User: How can a nanobody grip a surface where greasy side chains lie among charged ones? The target is a RidA family protein from Actinomycetes.

Target: MPAVSDGGVAAVGCVAGADVAQVEQAYLNIATALAGIGGSFDDVAKLTIYVVDWTPDKMALLGEGVTRAVAKLGVDPVKPITLLGVAALGEPDLLVEVEATAVLDAA

Starting nanobody: QVQLQESGGGLVQAGGSLRLSCAASGSIFSLFGMGWYRQAPGKQREFVAISSESVDAEAGSVKGRFTISRDNAKNTVYLQMNSLEPEDTAVYYCNVLSLVEKYWGQGTQVTVSA

Computed backbone of the complex, before any changes:
Amino acid sequence: MPAVSDGGVAAVGCVAGADVAQVEQAYLNIATALAGIGGSFDDVAKLTIYVVDWTPDKMALLGEGVTRAVAKLGVDPVKPITLLGVAALGEPDLLVEVEATAVLDAA
Amino acid sequence: QVQLQESGGGLVQAGGSLRLSCAASGSIFSLFGMGWYRQAPGKQREFVAISSESVDAEAGSVKGRFTISRDNAKNTVYLQMNSLEPEDTAVYYCNVLSLVEKYWGQGTQVTVSA
Repeated sequence: MPAVSDGGVAAVGCVAGADVAQVEQAYLNIATALAGIGGSFDDVAKLTIYVVDWTPDKMALLGEGVTRAVAKLGVDPVKPITLLGVAALGEPDLLVEVEATAVLDAA
Repeated sequence: QVQLQESGGGLVQAGGSLRLSCAASGSIFSLFGMGWYRQAPGKQREFVAISSESVDAEAGSVKGRFTISRDNAKNTVYLQMNSLEPEDTAVYYCNVLSLVEKYWGQGTQVTVSA
């Protein structure tokens, strides 16, 4: 069963908008990656979300970014999630990274 | 603890409209979002719509006919259902979405007759 991991988006911008934009793009990138191997976001079994400088206030920003992605994808984005606050990610401007583990049926 | 109260279901003829309401009370998370799912007899529960603070989204299968909206002052989400078809017959469940779990209401029956 292939596992698909997708990182966040490197972006420069205002802090609030950057968080929402990075969440949206991470979900879209996951969908694109799964489509490339014949799957879809519905095949995702779990998500791991890394957020730089996590505070509970940022939950609303996650929800907004996810909902923007759902508006484009039209599928249920809600999966079992592990959420981690981190000090930094692999690039200075990366604020959010989303990793997906998917389970696909052999065709 | 969150309590959800759905209302607005019923019997309607094909082509008709209904508006569902869901009021949330208790320890309300400002959180991920509020939404609607539905389950027809013998089928899996199906995503219908989700609303966050500033963005609403509907499943592709109902887009253009169903519209979610939200009144944050009342912690209430609405689902306006237009151009109803017999295939929309289901129990409609409101939910409040957390990181790991969806909190569900009791459901409201929607029946669309031919």

Reply: It has to cover the nonpolar patches while leaving the charges a partner or access to water. All structures and outcomes here are computed, so experiments might show otherwise. Numbering is sequential along each chain.

Initially, binder F32 in CDR1 rests on target helix residues L62, G63 and V66. CDR2 follows that helix, with binder S54 hydrogen bonding to target E64. Binder Y37, F47 and K102 meet the target loop around D76, and binder L99 in CDR3 reaches target M59, I81 and L83.

User: Suppose the binder takes F32W, S52Y and S54N. Is that an upgrade?

Reply: No, predicted binding is more of a wash. Binder Y52 adds target A60 and G63 to serine's contact with T67, but W32 loses phenylalanine's hold on the helix and N54 drops the hydrogen bond to target E64. Gains and losses may cancel. The starting design remains the baseline.

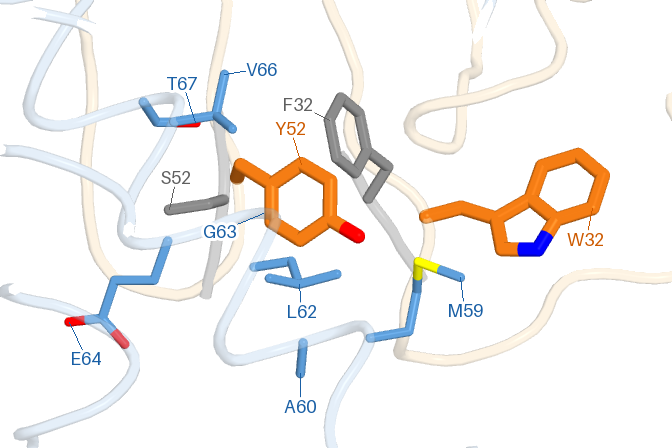
Binder S52Y and F32W beside target L62, G63, V66 and T67, with old side chains gray, new ones orange and target residues blue. Throughout, dashed lines are the polar contacts of just the one model drawn; the text follows the consensus of the predictions, so the two can differ.

User: Are S52Y and L99I bad news for binding?

Reply: No, the prediction is neutral news, and the baseline stays. The tyrosine reaches target G63 as well as T67, while isoleucine keeps target M59 and L83 but loses I81. Binder S54 also loses its hydrogen bond, possibly offsetting the ring's extra coverage.

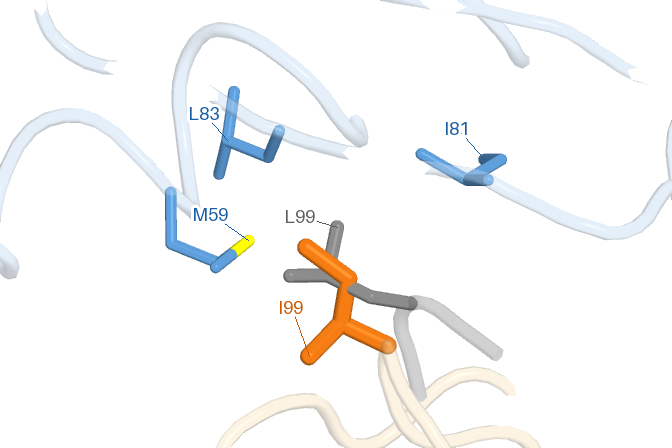
Binder L99I with target M59, I81 and L83.

User: Is the I50Y, L99F variant predicted to improve on the baseline?

Reply: No, it is a large step backward. Binder I50 only grazes target T67 and V70 beforehand, while L99 sits against the nonpolar patch. The variant cannot be placed reliably, so crowding by the two rings is only a guess.

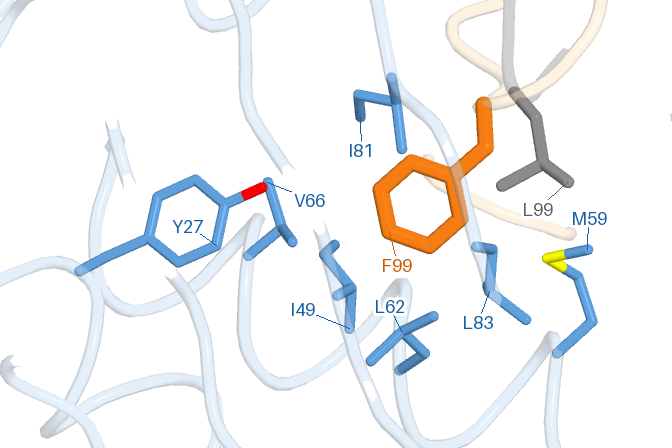
Binder L99F among target M59, L62, I81 and L83.

User: State how L31I with F32W alters the interaction.

Reply: The predicted interaction is enhanced, and this becomes the baseline. Binder W32 keeps target G63 and V66 and trades L62 for M59 and V78, so the larger ring plausibly bridges helix and loop. Binder I31, like leucine, merely brushes target M59. Still, the substitutions arrive together, and W32 finds no stable contact in the first trial, so context seems to matter.

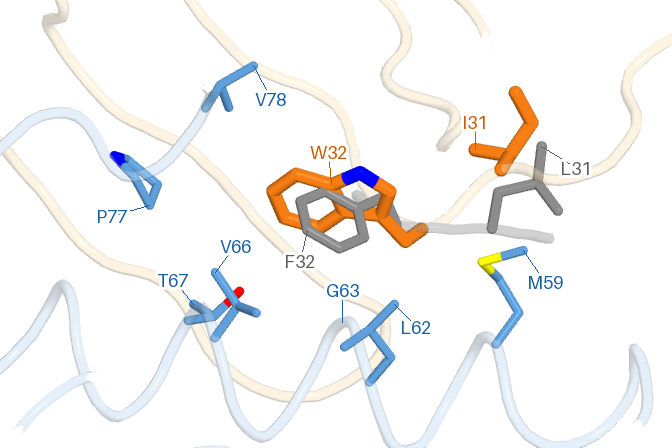
Binder F32W and L31I near target M59, G63, V66 and V78.

User: Is E53V with A59L an upgrade?

Reply: No, a predicted downgrade. Binder position 53 skims target A60 either way, and L59 loses alanine's faint touch on target G74. Binder I50 also slips off target T67 and V70. The added nonpolar surface apparently finds nothing to cover, and both substitutions are dropped.

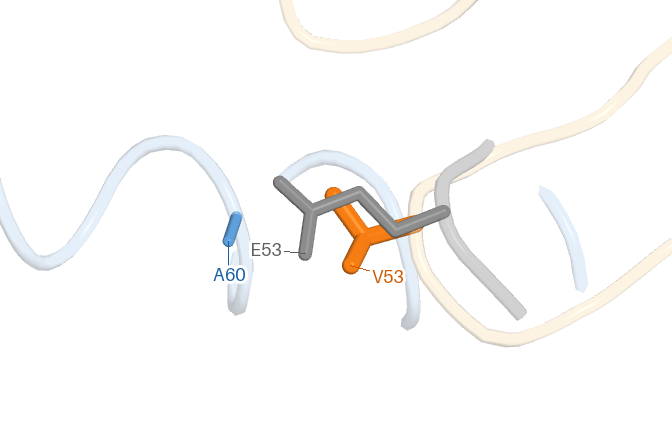
Binder E53V beside target A60.

User: Do S52R and L97H give the target a stronger partner?

Reply: No, a far weaker one is predicted. In the baseline, binder S52 lies lightly against target G63, E64 and T67, and binder L97 leans on target V78. No dependable arrangement emerges afterward. Arginine may fit poorly despite the nearby glutamate, or polar histidine may suit the valine less than leucine does.

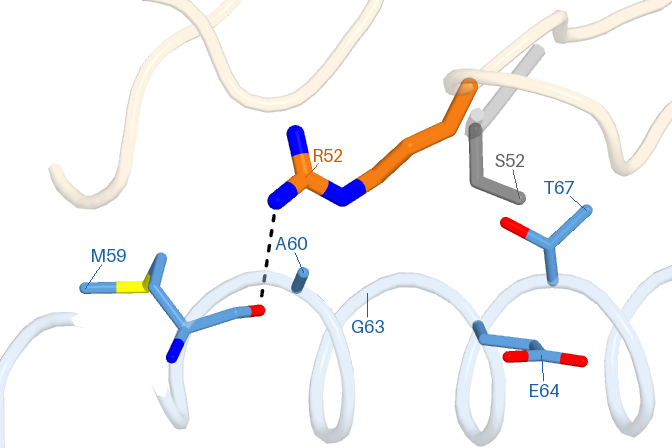
Binder S52R near target G63, E64 and T67.

User: Suppose I31H, W32F and V55Y go in. Would that be an upgrade?

Reply: No, a computed downgrade. Binder F32 keeps target M59 and G63 but gives up V66 and V78, consistent with tryptophan's reach being useful. Binder H31 and Y55 retain their predecessors' contacts. Elsewhere, binder F47 exchanges target V75 and D76 for G74, and binder I50 leaves target V70, so the damage may be shared.

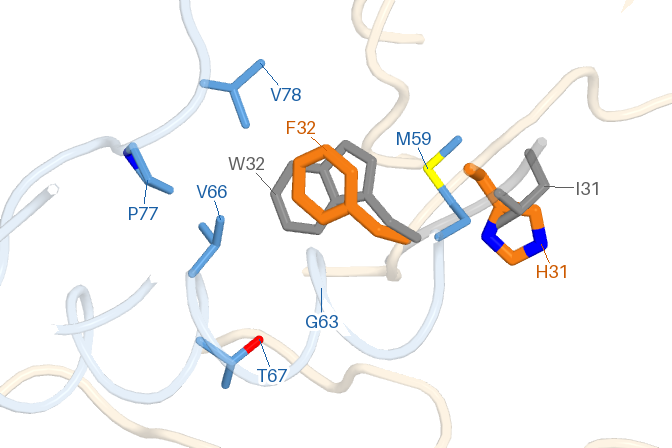
Binder W32F and I31H with target M59, G63, V66 and V78.

User: Are S54Y, V55R and A57L bad news?

Reply: Yes, predicted binding suffers badly, with no trustworthy placement. Beforehand, binder S54 bonds to target E64, binder V55 lies along target E64, T67 and R68, and binder A57 fits against target V70 and A71. Three larger side chains could crowd this helix, and the new arginine could repel target R68.

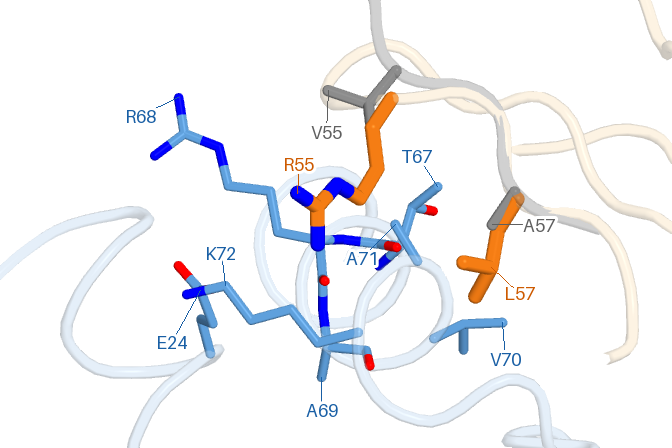
Binder A57L and V55R, laid onto the earlier design's pose, with target T67, R68, V70 and A71.

User: Is the D56S, K102Q variant expected to be an improvement?

Reply: Yes, an improvement in the prediction, and both substitutions join the baseline. The contacts do not explain it: binder position 56 still grazes target T67 and A71, and glutamine rests on target V78 as lysine does. Lysine's initial salt bridge to target D76 is already absent before this trial.

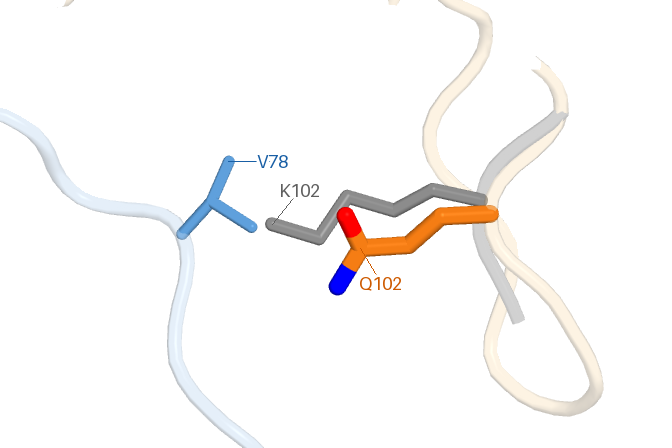
Binder K102Q beside target V78.

User: How do F29D, I50T and L99F alter the interaction?

Reply: The modelled interaction is diminished, so the baseline holds. Binder F99 adds target L62 and I81 to M59 and L83, but T50 only skims target P77, where isoleucine sits firmly. Binder position 29 has no lasting contact either way. Wider coverage at one position does not guarantee a better whole.

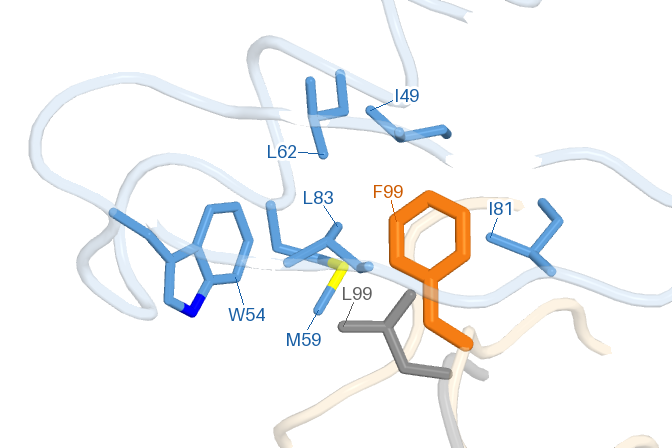
Binder L99F with target M59, L62, I81 and L83.

User: Is the combination S30M, S52E and V55D an upgrade?

Reply: No, a steep predicted downgrade, leaving the new contacts uncertain. In the baseline, binder S30 brushes target M59, while binder S52 and V55 both press against target E64. Placing two carboxylates beside that glutamate plausibly causes repulsion.

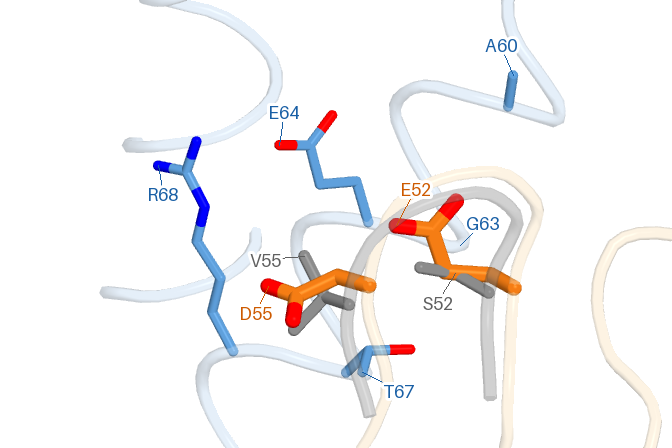
Binder S52E and V55D near target G63, E64, T67 and R68.

User: Do S51G and A59T make a stronger partner?

Reply: No, a weaker one, as modelled. Binder position 51 still grazes target T67, but T59 loses alanine's light contact with target G74. The backbone hydrogen bond from binder G60 to that same glycine also disappears. Extra flexibility or threonine's branching may unsettle the local backbone.

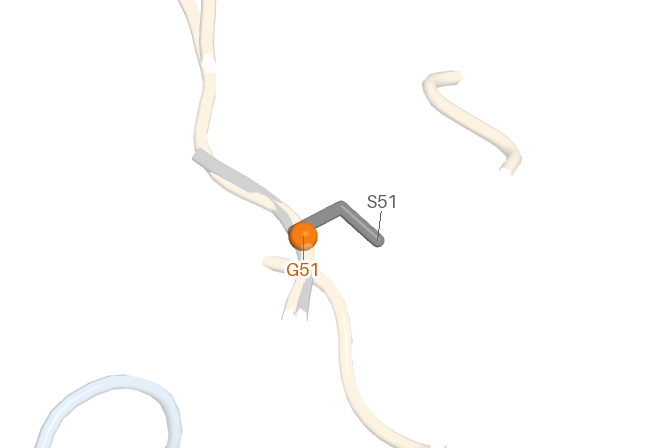
Binder S51G, with no target residue close enough to draw.

User: Suppose the substitutions are I50L, S51A and S52I. Is that an upgrade?

Reply: No, a major downgrade in predicted binding. Beforehand, binder I50 meets target P77, S51 skims target T67, and S52 sits on target G63 and E64. The variant has no reliable placement to explain the loss, though reshaping three consecutive residues could distort CDR2.

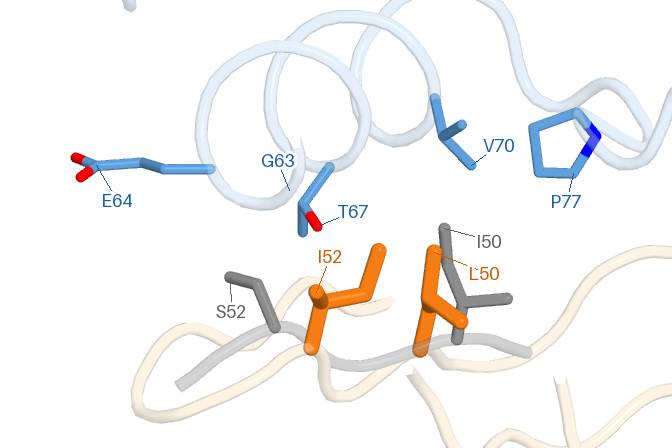
Binder S52I and I50L with target G63, E64, V70 and P77.

User: Is S51N with L99G bad news?

Reply: Yes, binding is expected to suffer. Without a side chain, binder G99 loses target L83 and scarcely reaches M59, probably leaving that patch exposed. Binder N51 loses serine's light touch on target T67, and the backbone bond between binder G60 and target G74 goes again.

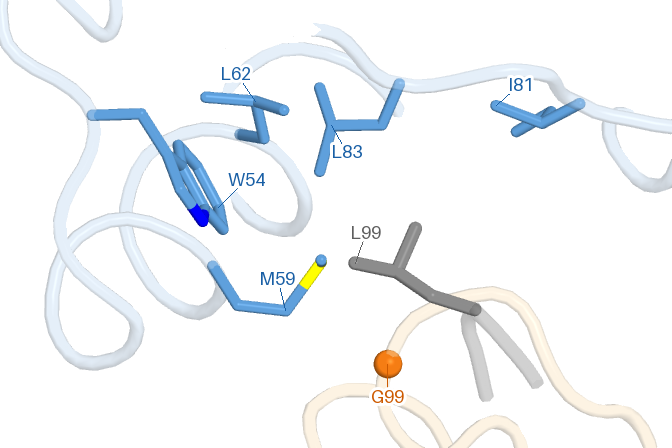
Binder L99G near target M59, I81 and L83.

User: Does the S30G, G33L, L99F variant improve on the baseline?

Reply: Yes, it is a predicted improvement and is carried forward. Binder L33 reaches target G63, where glycine has no stable contact. Binder F99 keeps target M59 and trades L83 for P56, while G30 gives up a faint touch on target M59. Binder W32 also gains target L62. Since L99F appears in two losing trials too, its value may depend on its companions.

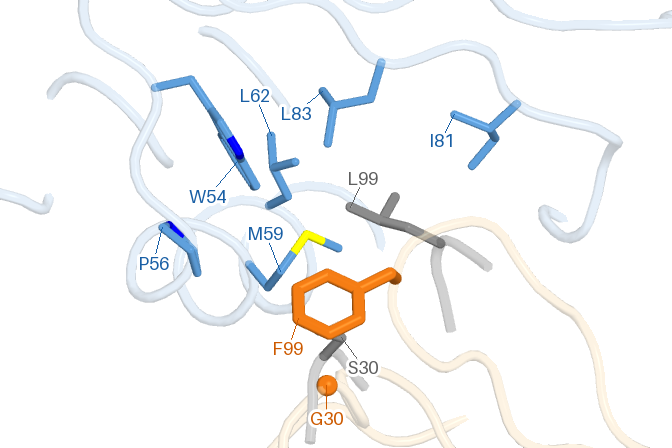
Binder L99F and S30G with target P56, M59 and L83.

User: State how V55I and L97M alter the interaction.

Reply: They leave the computed interaction essentially unaltered, so the baseline stays. Binder I55 covers target E64, T67 and R68 just as valine does. Binder M97 adds target I81 to leucine's contact with V78, without evident benefit.

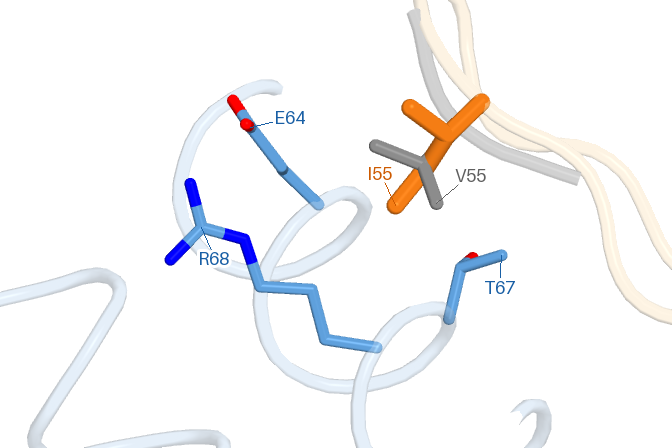
Binder V55I against target E64, T67 and R68.

User: Is I50T together with V55I and L97M an upgrade?

Reply: Yes, a predicted upgrade, and all three enter the baseline. Each keeps its predecessor's target contacts: V70 and P77 for threonine, the helix for isoleucine, V78 for methionine. Binder L33 moves from target G63 to P77, and binder N95 gains target V78.

Only I50T separates this from the previous trial, so it makes the difference here, perhaps by giving its neighbors room to settle. Its presence in an earlier losing combination cautions against generalizing.

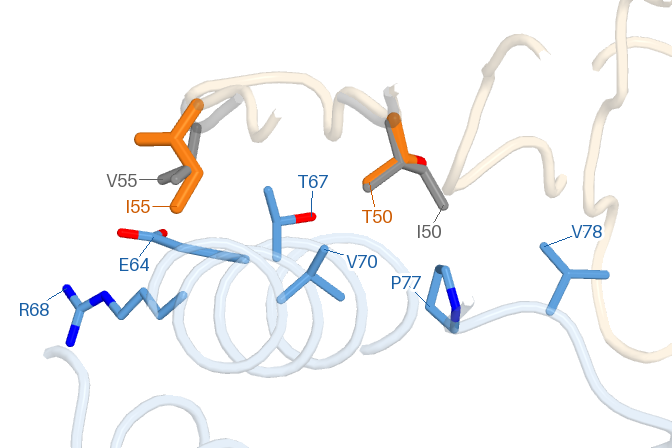
Binder V55I and I50T with target E64, T67, R68, V70 and P77.

User: Do S51Y, A57L and F99M give the target a stronger partner?

Reply: No, a much weaker one is expected, with no credible bound arrangement. In the baseline, binder S51 grazes target T67, A57 nestles against target V70 and A71, and F99 covers target P56 and M59. Enlarging the two small residues may prevent a close fit, though losing the ring could also contribute.

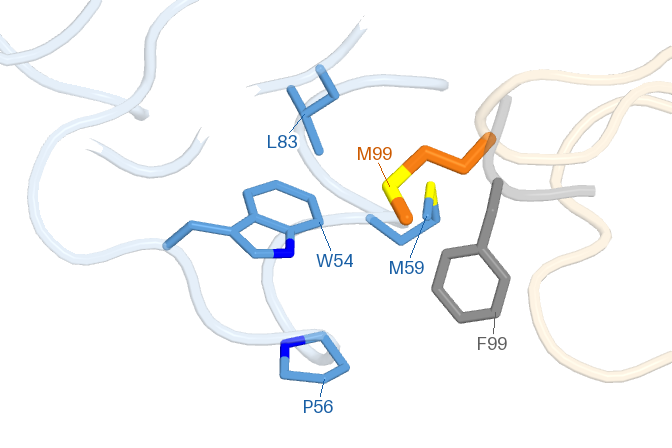
Binder F99M near target W54, P56, M59 and L83.

User: Which design is best overall?

Reply: The baseline carrying S30G, L31I, F32W, G33L, I50T, V55I, D56S, L97M, L99F and K102Q. It is predicted to bind far better than the start, with a confidently modelled interface.

Final nanobody: QVQLQESGGGLVQAGGSLRLSCAASGSIFGIWLMGWYRQAPGKQREFVATSSESISAEAGSVKGRFTISRDNAKNTVYLQMNSLEPEDTAVYYCNVMSFVEQYWGQGTQVTVSA

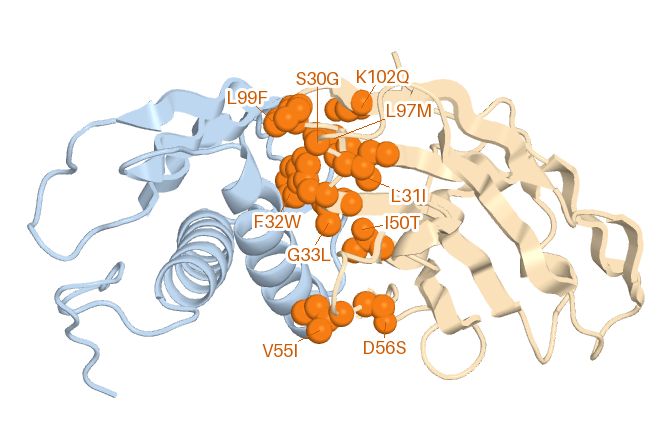
The whole final complex, with the target pale blue, the binder pale orange and side chains that differ from the start as orange spheres.

User: What does this target want from a binder?

Reply: The predictions favor broad nonpolar coverage with a polar anchor. Binder W32 spans target M59, L62, G63, V66 and I81, while binder F29 and F99 meet target P56. Along the target loop, binder Y37 hydrogen bonds to D76, binder L33, F47 and T50 surround target P77, and binder N95, M97 and Q102 gather at target V78. Against the helix, the favored binder has a branched aliphatic residue at 55 and a small alanine at 57, with uncharged serine between them.

The warnings come from combined substitutions, so individual blame is uncertain. On the binder, the predictions favor keeping S51 and A59, whose replacements appear only in losing variants, and S52, although tyrosine is tolerated there. They argue against leucine at 57, glycine at 99, and charged side chains at 52 or 55, facing the helix that carries target E64 and R68.